# A minibinder against a DUF1579 domain-containing protein

The target was a DUF1579 domain-containing protein from Actinomycetes.

Target sequence: MNDFDFLVGTWDVINRWRRDFIDESAEWMEEFPSVLTSTSHLENRANFSECIYPTRGFSAITLRFYDPKTELWSDYWASQRHPGVIAAPVVGRIEDGRGEFHGADVQDGVPVKVRFIWSDITANSAEWEQAMSVDAGKTWITNWTSSLRRHS

Starting binder sequence: MKEKYLVVMYDKRDGEIYLDIVEAKNFKEAAEEMFKKYAPGEDEENYEILLVNLDKSMKLYKI

Structure prediction before any mutation:
């Protein structure tokens, strides 16, 4: 239930996107900054993040909810780039400074599996990545990485 | 006049989550619509509601 306690606060983030999220040969784009602010809600059963991407001109949110029956978190993302749209959740947990979350989505009209990995979590730093699979989880294309440093 | 709200309604008793996009004039109307849809006739004290205006600031509201 305390999986996202580390995230509470404000973070400077360096991001990289692959130019095409489902083409493993696509180049990585120039890195770009974001600011992540996270707060805890519902007696530690919810976590909310606001992500501001100043060089890309948009904001996004993540809402994370803990299910006591499964002991897993569901992670929902919405972006101003796609108003009125919320993605299907990725589901998982964080244990011992690492977590894998899995879900499904549609990328450029293609059904994909989605994987998030949180890793190398400390009091003042963390690593995050997103990958997608177009072959039902047989191979994975990492397409977004974020390096977080606490901005206390 | 109406804007899209992401609304999450949380049942404090069993941890059930209801999530929807509601078109409403303000966050109070959005919460009322959500409650009517997912918890008609229930005691409001059993639920907490979180809202985000997806068309504007994307700030979190809690009821």

All structures and effects described here were computed by comparing predicted interfaces, and none was measured.

## The first strand

Trial 1 made the edit V8F to the starting sequence, the initial working design. The binder's Val8 rested against the target's Phe65. The edit was predicted to be harmless, though no improvement, and was set aside. The new ring also reached the target's Leu42, while the binder's Ile17 lost touch with Phe65, so the added bulk may simply have redistributed the packing.

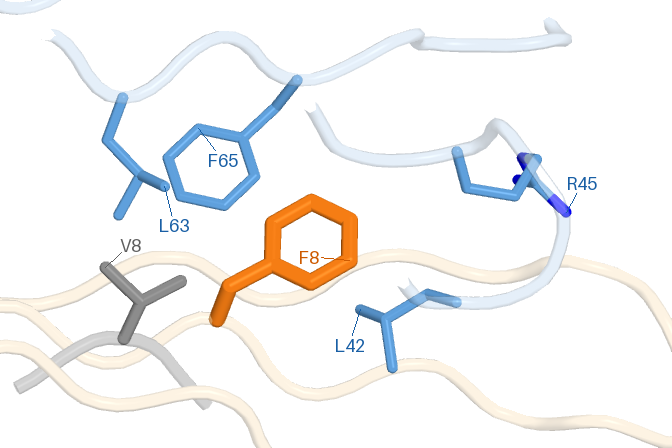
V8F near the target's Leu42, Arg45, Leu63 and Phe65, with the old side chain gray, the new one orange and target residues blue. The close-ups each come from a single predicted structure, whose polar contacts are dashed; a bond that most other predictions lack is treated as absent in the text.

Trial 2, Y10Q, replaced a binder tyrosine that lay against the target's Leu42 and Arg45 and hydrogen-bonded to the latter. The modelled interface was essentially unchanged, and the tyrosine stayed. Glutamine kept the contact with Leu42 but not with Arg45, which suggests that neither the ring nor that hydrogen bond was essential.

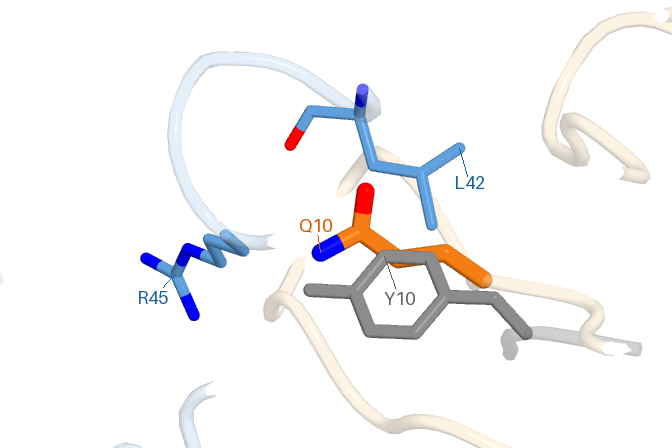
Y10Q beside the target's Leu42 and Arg45.

## The loop after the third strand and the neighboring sheet

Trial 3 combined G15L/L50I/M58R. In the binder, Gly15 grazed the target's Arg45 and Pro68, Leu50 met its Leu42, and Met58 lay among its Ala60, Ile61, Ala78, Ser79 and Gln80. The variant was expected to be a much weaker binder and was dropped. It could not be placed reliably on the target. Arginine may have brought a charge into a partly nonpolar site, or leucine may have crowded the space beside Gly15, but the edits were not tested separately.

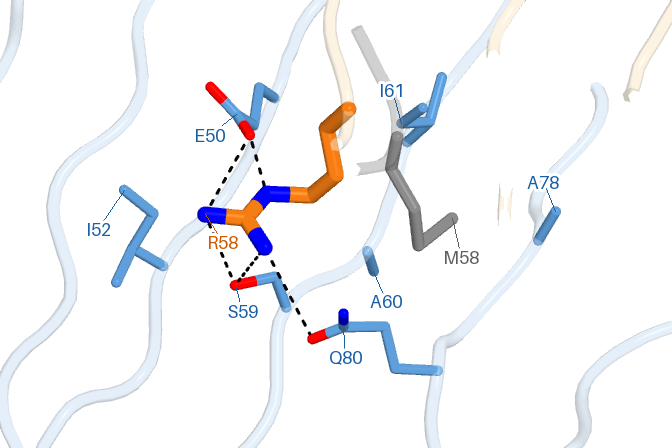
M58R with the target's Glu50, Ser59, Ala60, Ile61, Ala78 and Gln80.

In trial 4, the single edit L60S changed a binder loop residue that leaned on the target's His41 and Phe48. It was predicted to be very harmful, leaving no dependable binding pose, and was rejected. Serine is too short and polar to cover aromatic rings as leucine does, so the edit probably removed a hydrophobic anchor.

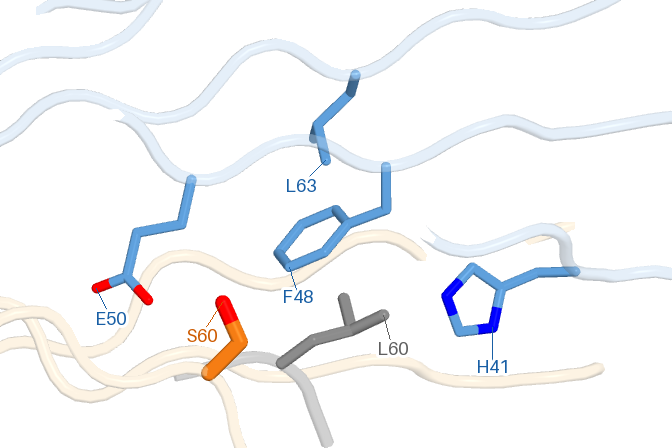
L60S near the target's His41, Phe48, Glu50 and Leu63.

Trial 5 introduced L6D/E48R/K59D. The binder's Leu6 touched the target's Leu63 and Ile86, Glu48 lay against the target's Leu42, and Lys59 formed a salt bridge with the target's Glu50. The modelled interface deteriorated severely, with no trustworthy arrangement of the two chains, and the set was discarded. Aspartate at position 6 would be costly to bury among nonpolar residues, and at position 59 it could repel Glu50. Either might have contributed, as might the charge reversal at position 48.

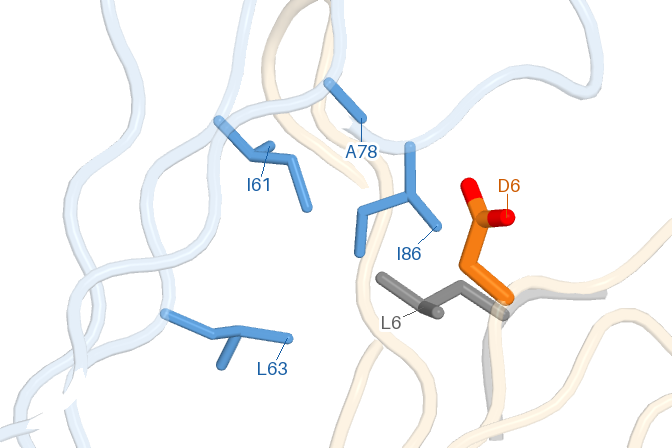
L6D, overlaid on the earlier design's pose, with the target's Ile61, Leu63, Ala78 and Ile86.

Trial 6 brought together L19K/L50N/L54I. The three binder leucines contacted the target at Tyr76 and Ile86 (Leu19), Leu42 (Leu50) and Gly84 (Leu54). Together the edits were predicted to be strongly harmful, and none was kept. The position of the binder became uncertain. Two nonpolar side chains had turned polar, and a β-branched isoleucine may have constrained the loop, but the responsible edit could not be identified.

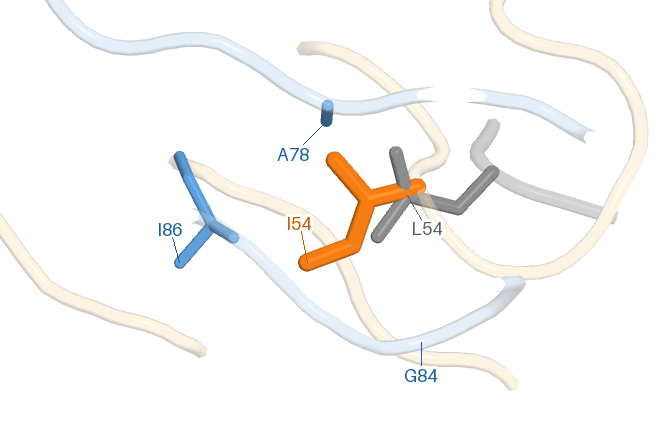
L54I beside the target's Ala78, Gly84 and Ile86.

## The center of the binding face

Trial 7 tested L6F, at the binder leucine that met the target's Leu63 and Ile86. The modelled interface improved greatly, and the variant became the working design. Phenylalanine kept those partners and extended to the target's Phe65 and Tyr76. Its broad ring probably filled this hydrophobic, partly aromatic patch more completely than leucine had.

Nearby contacts shifted too. The binder's Leu19 reached Phe65 as Ile17 left it, and Tyr10 lost its hydrogen bond to the target's Arg45. A backbone hydrogen bond joined the binder's Leu54 to the target's Gly84, but it had also appeared in trials 1 and 2 without benefit and was unlikely to explain the gain.

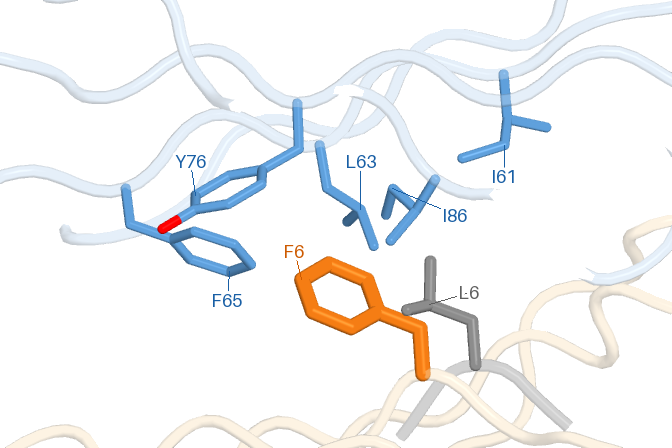
L6F among the target's Ile61, Leu63, Phe65, Tyr76 and Ile86.

Trial 8 applied M58L, where the binder's methionine now touched the target's Ile61, Ala78, Ser79 and Gln80. This variant was expected to be a stronger binder, and Leu58 was carried forward. Leucine had the same partners, so the contacts alone did not explain the gain. Being less flexible than methionine, it may have settled into the site at a smaller conformational cost.

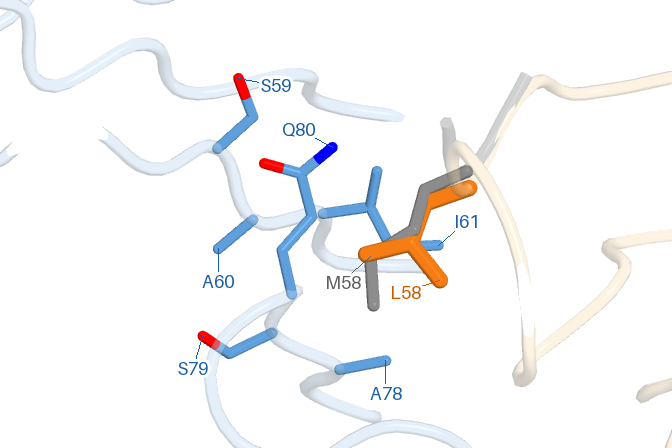
M58L with the target's Ser59, Ala60, Ile61, Ala78, Ser79 and Gln80.

Trial 9 joined Y5F/I17M/L19K. The binder's Tyr5 had no lasting contact with the target, Ile17 only brushed the target's Leu42, Arg45 and Tyr66, and Leu19 rested on its Phe65 and Tyr76. The combination was predicted to be helpful, and all three edits entered the working design.

Met17 now fitted against Leu42, Arg45 and Phe65, perhaps because its longer, unbranched chain could reach farther. Lys19 retained both aromatic partners; lysine can lay its hydrocarbon stem along such rings and leave its charge exposed. Phe5 stayed out of the interface, while the binder's Lys62 gained a hydrogen bond to the target's His41. No single edit could be credited, but lysine at position 19, also present in trial 6, was evidently acceptable in this setting.

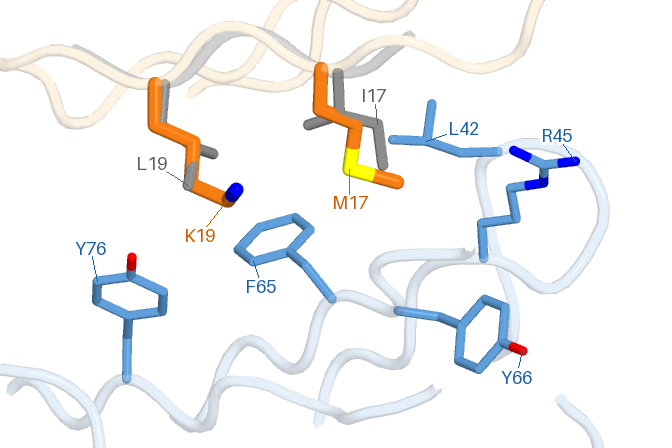
I17M and L19K with the target's Leu42, Arg45, Phe65, Tyr66 and Tyr76.

## The helix and the rim

Trial 10, E33K, reversed the charge of a binder helix residue that had no persistent contact with the target. The modelled interface neither improved nor deteriorated appreciably, so the edit was not adopted. Lysine also remained clear of the target, probably too distant for its charge to matter.

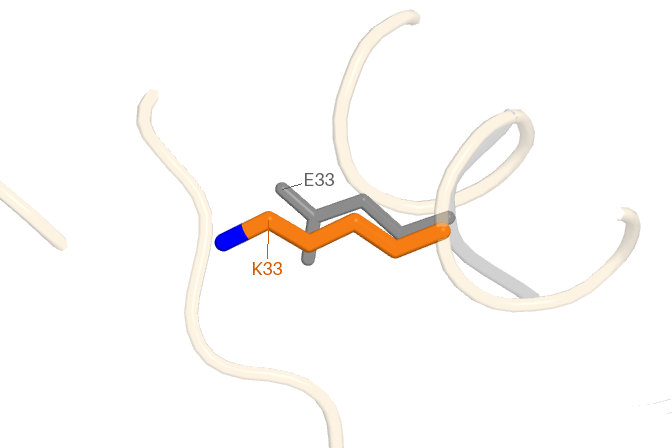
E33K, with no target residue close enough to be drawn.

Trial 11 made D55N at a binder loop residue that skimmed the target's Pro83 and Gly84. The change was predicted to be neutral, and the aspartate was retained. Asparagine made the same glancing contacts, suggesting little need for a negative charge there. A salt bridge between the binder's Lys59 and the target's Glu50 appeared without evident benefit.

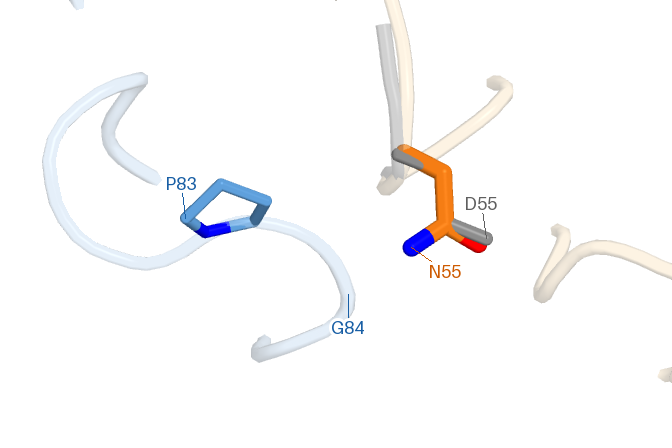
D55N beside the target's Pro83 and Gly84.

In trial 12, I21Q replaced a binder isoleucine that by now had only marginal contact with the target's Ile86. Binding was expected to be about as strong as before, and the working design stood. Glutamine lay more fully against Ile86, while the binder's Lys62 lost its hydrogen bond to the target's His41. Position 21 seemed peripheral enough to accept a polar side chain.

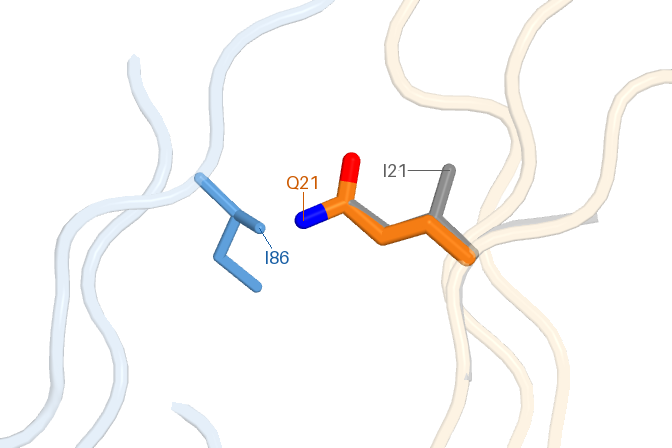
I21Q next to the target's Ile86.

Trial 13 combined E23M/E33K/K36A, one edit in the binder's second strand and two in its helix. None of the original residues consistently touched the target. The set was predicted to be harmless but offered no advantage and was left out. The replacements also stayed off the interface, and a new hydrogen bond from the binder's Lys4 to the backbone of the target's Gly84 apparently added little.

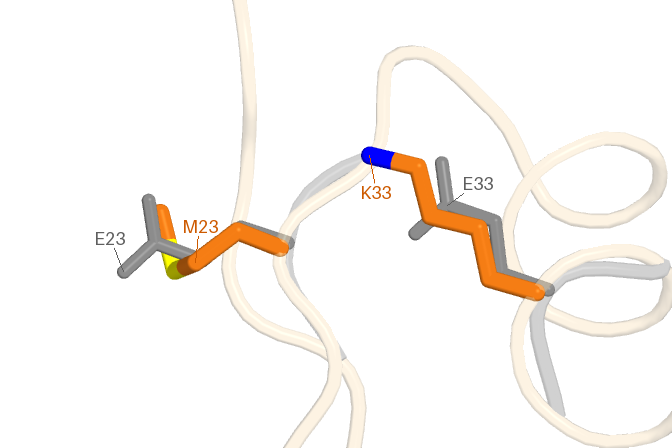
E23M and E33K, with no target residue within drawing range.

Trial 14 tried I21Q/K25F/M34L. The binder's Ile21 grazed the target's Ile86, whereas Lys25 and Met34 lay away from the interface. The modelled interface held roughly steady, and the edits were not taken up. Gln21 again met Ile86, and the salt bridge from the binder's Lys59 to the target's Glu50 reappeared. Phe25 and Leu34 found no target partner, which probably explains why they added nothing.

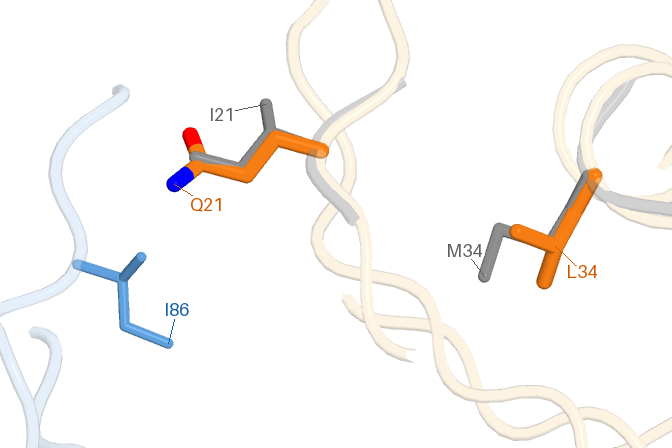
I21Q and M34L, with the target's Ile86.

## The second strand and the loops

Trial 15, K19Y, exchanged the binder lysine that lay along the target's Phe65 and Tyr76. The result was expected to be a weaker binder, so Lys19 remained. Tyrosine kept Phe65 but lost Tyr76, and the binder's Met17 came away from the target's Leu42, although the salt bridge to the target's Glu50 formed. Leucine and lysine had each reached both aromatic residues, suggesting that a rigid ring fitted this space less well than an aliphatic chain.

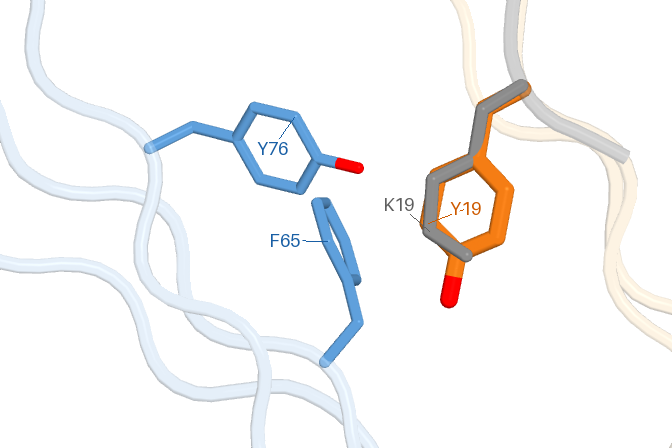
K19Y with the target's Phe65 and Tyr76.

Trial 16 made D43N in a binder loop, at a residue with no regular target contact. The edit was predicted to be harmless and no more, and was not retained. Asparagine likewise stayed away from the target, so removing the charge probably had little to influence.

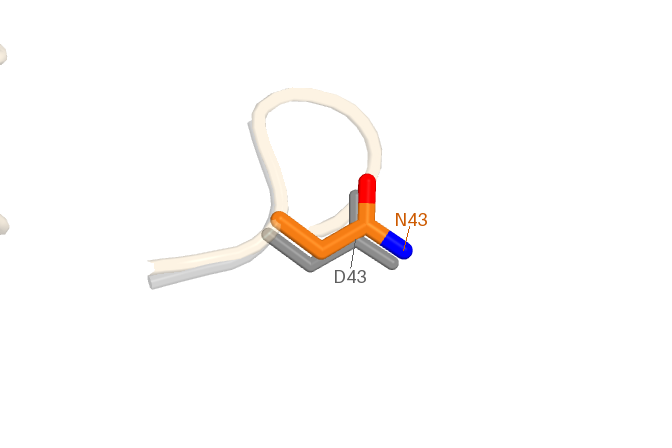
D43N, with no target residue near enough to be shown.

Trial 17 combined Y10F/L54T/L60S. The binder's Tyr10 touched the target's Leu42, Glu43 and Arg45, hydrogen-bonding to Glu43. Leu54 lay against the target's Gly84 and Ile86, with a backbone hydrogen bond to Gly84, and Leu60 covered the target's His41 and Phe48. The modelled interface deteriorated sharply, no reliable pose emerged, and the edits were rejected. L60S alone had done similar damage in trial 4 and may have sufficed here, leaving the effects of the other two unresolved.

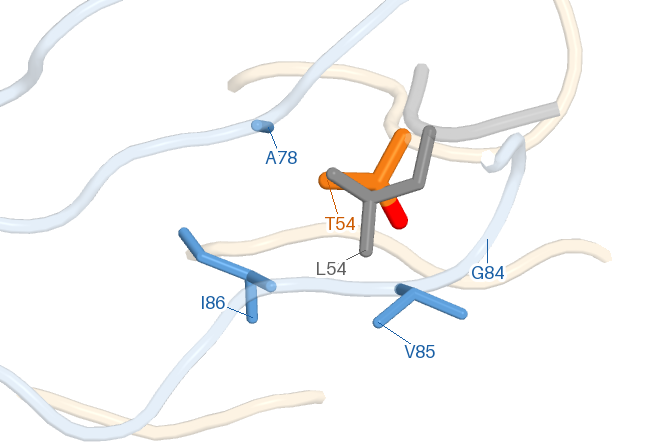
L54T near the target's Ala78, Gly84, Val85 and Ile86.

## What the target wants from a binder

The best design overall came from trial 9 and carried Y5F/L6F/I17M/L19K/M58L. Its interface was modelled with confidence, and it was expected to be a much stronger binder than the starting design.

Final binder sequence: MKEKFFVVMYDKRDGEMYKDIVEAKNFKEAAEEMFKKYAPGEDEENYEILLVNLDKSLKLYKI

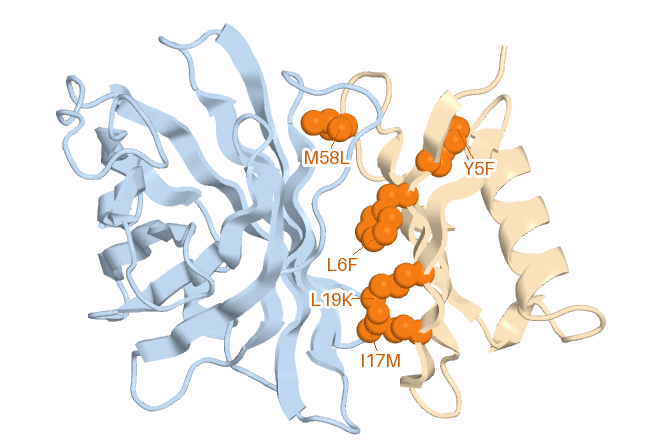
The final complex, with the target pale blue, the binder pale orange and side chains that differ from the start as orange spheres.

The predictions favored a binder that covered the target's nonpolar face with well-fitted side chains. The clearest preferences were for phenylalanine at binder position 6, against the target's Leu63, Phe65, Tyr76 and Ile86; leucine at 60, over His41 and Phe48; and leucine rather than methionine at 58, beside Ile61 and Ala78.

Along the binder's second strand, the predictions favored the flexible Met17 and Lys19 around the target's Phe65, although these were gained only as a group with Phe5. Valine sufficed at position 8. The binder's Leu50 against the target's Leu42, and Leu54 against Gly84 and Ile86, seemed worth preserving, but were changed only alongside other edits.

The predictions argued against serine at position 60 and tyrosine at 19 and, less certainly, against charged residues at 6 or 58. Extra hydrogen bonds or salt bridges at the rim, and edits away from the interface, brought no clear predicted gain on their own.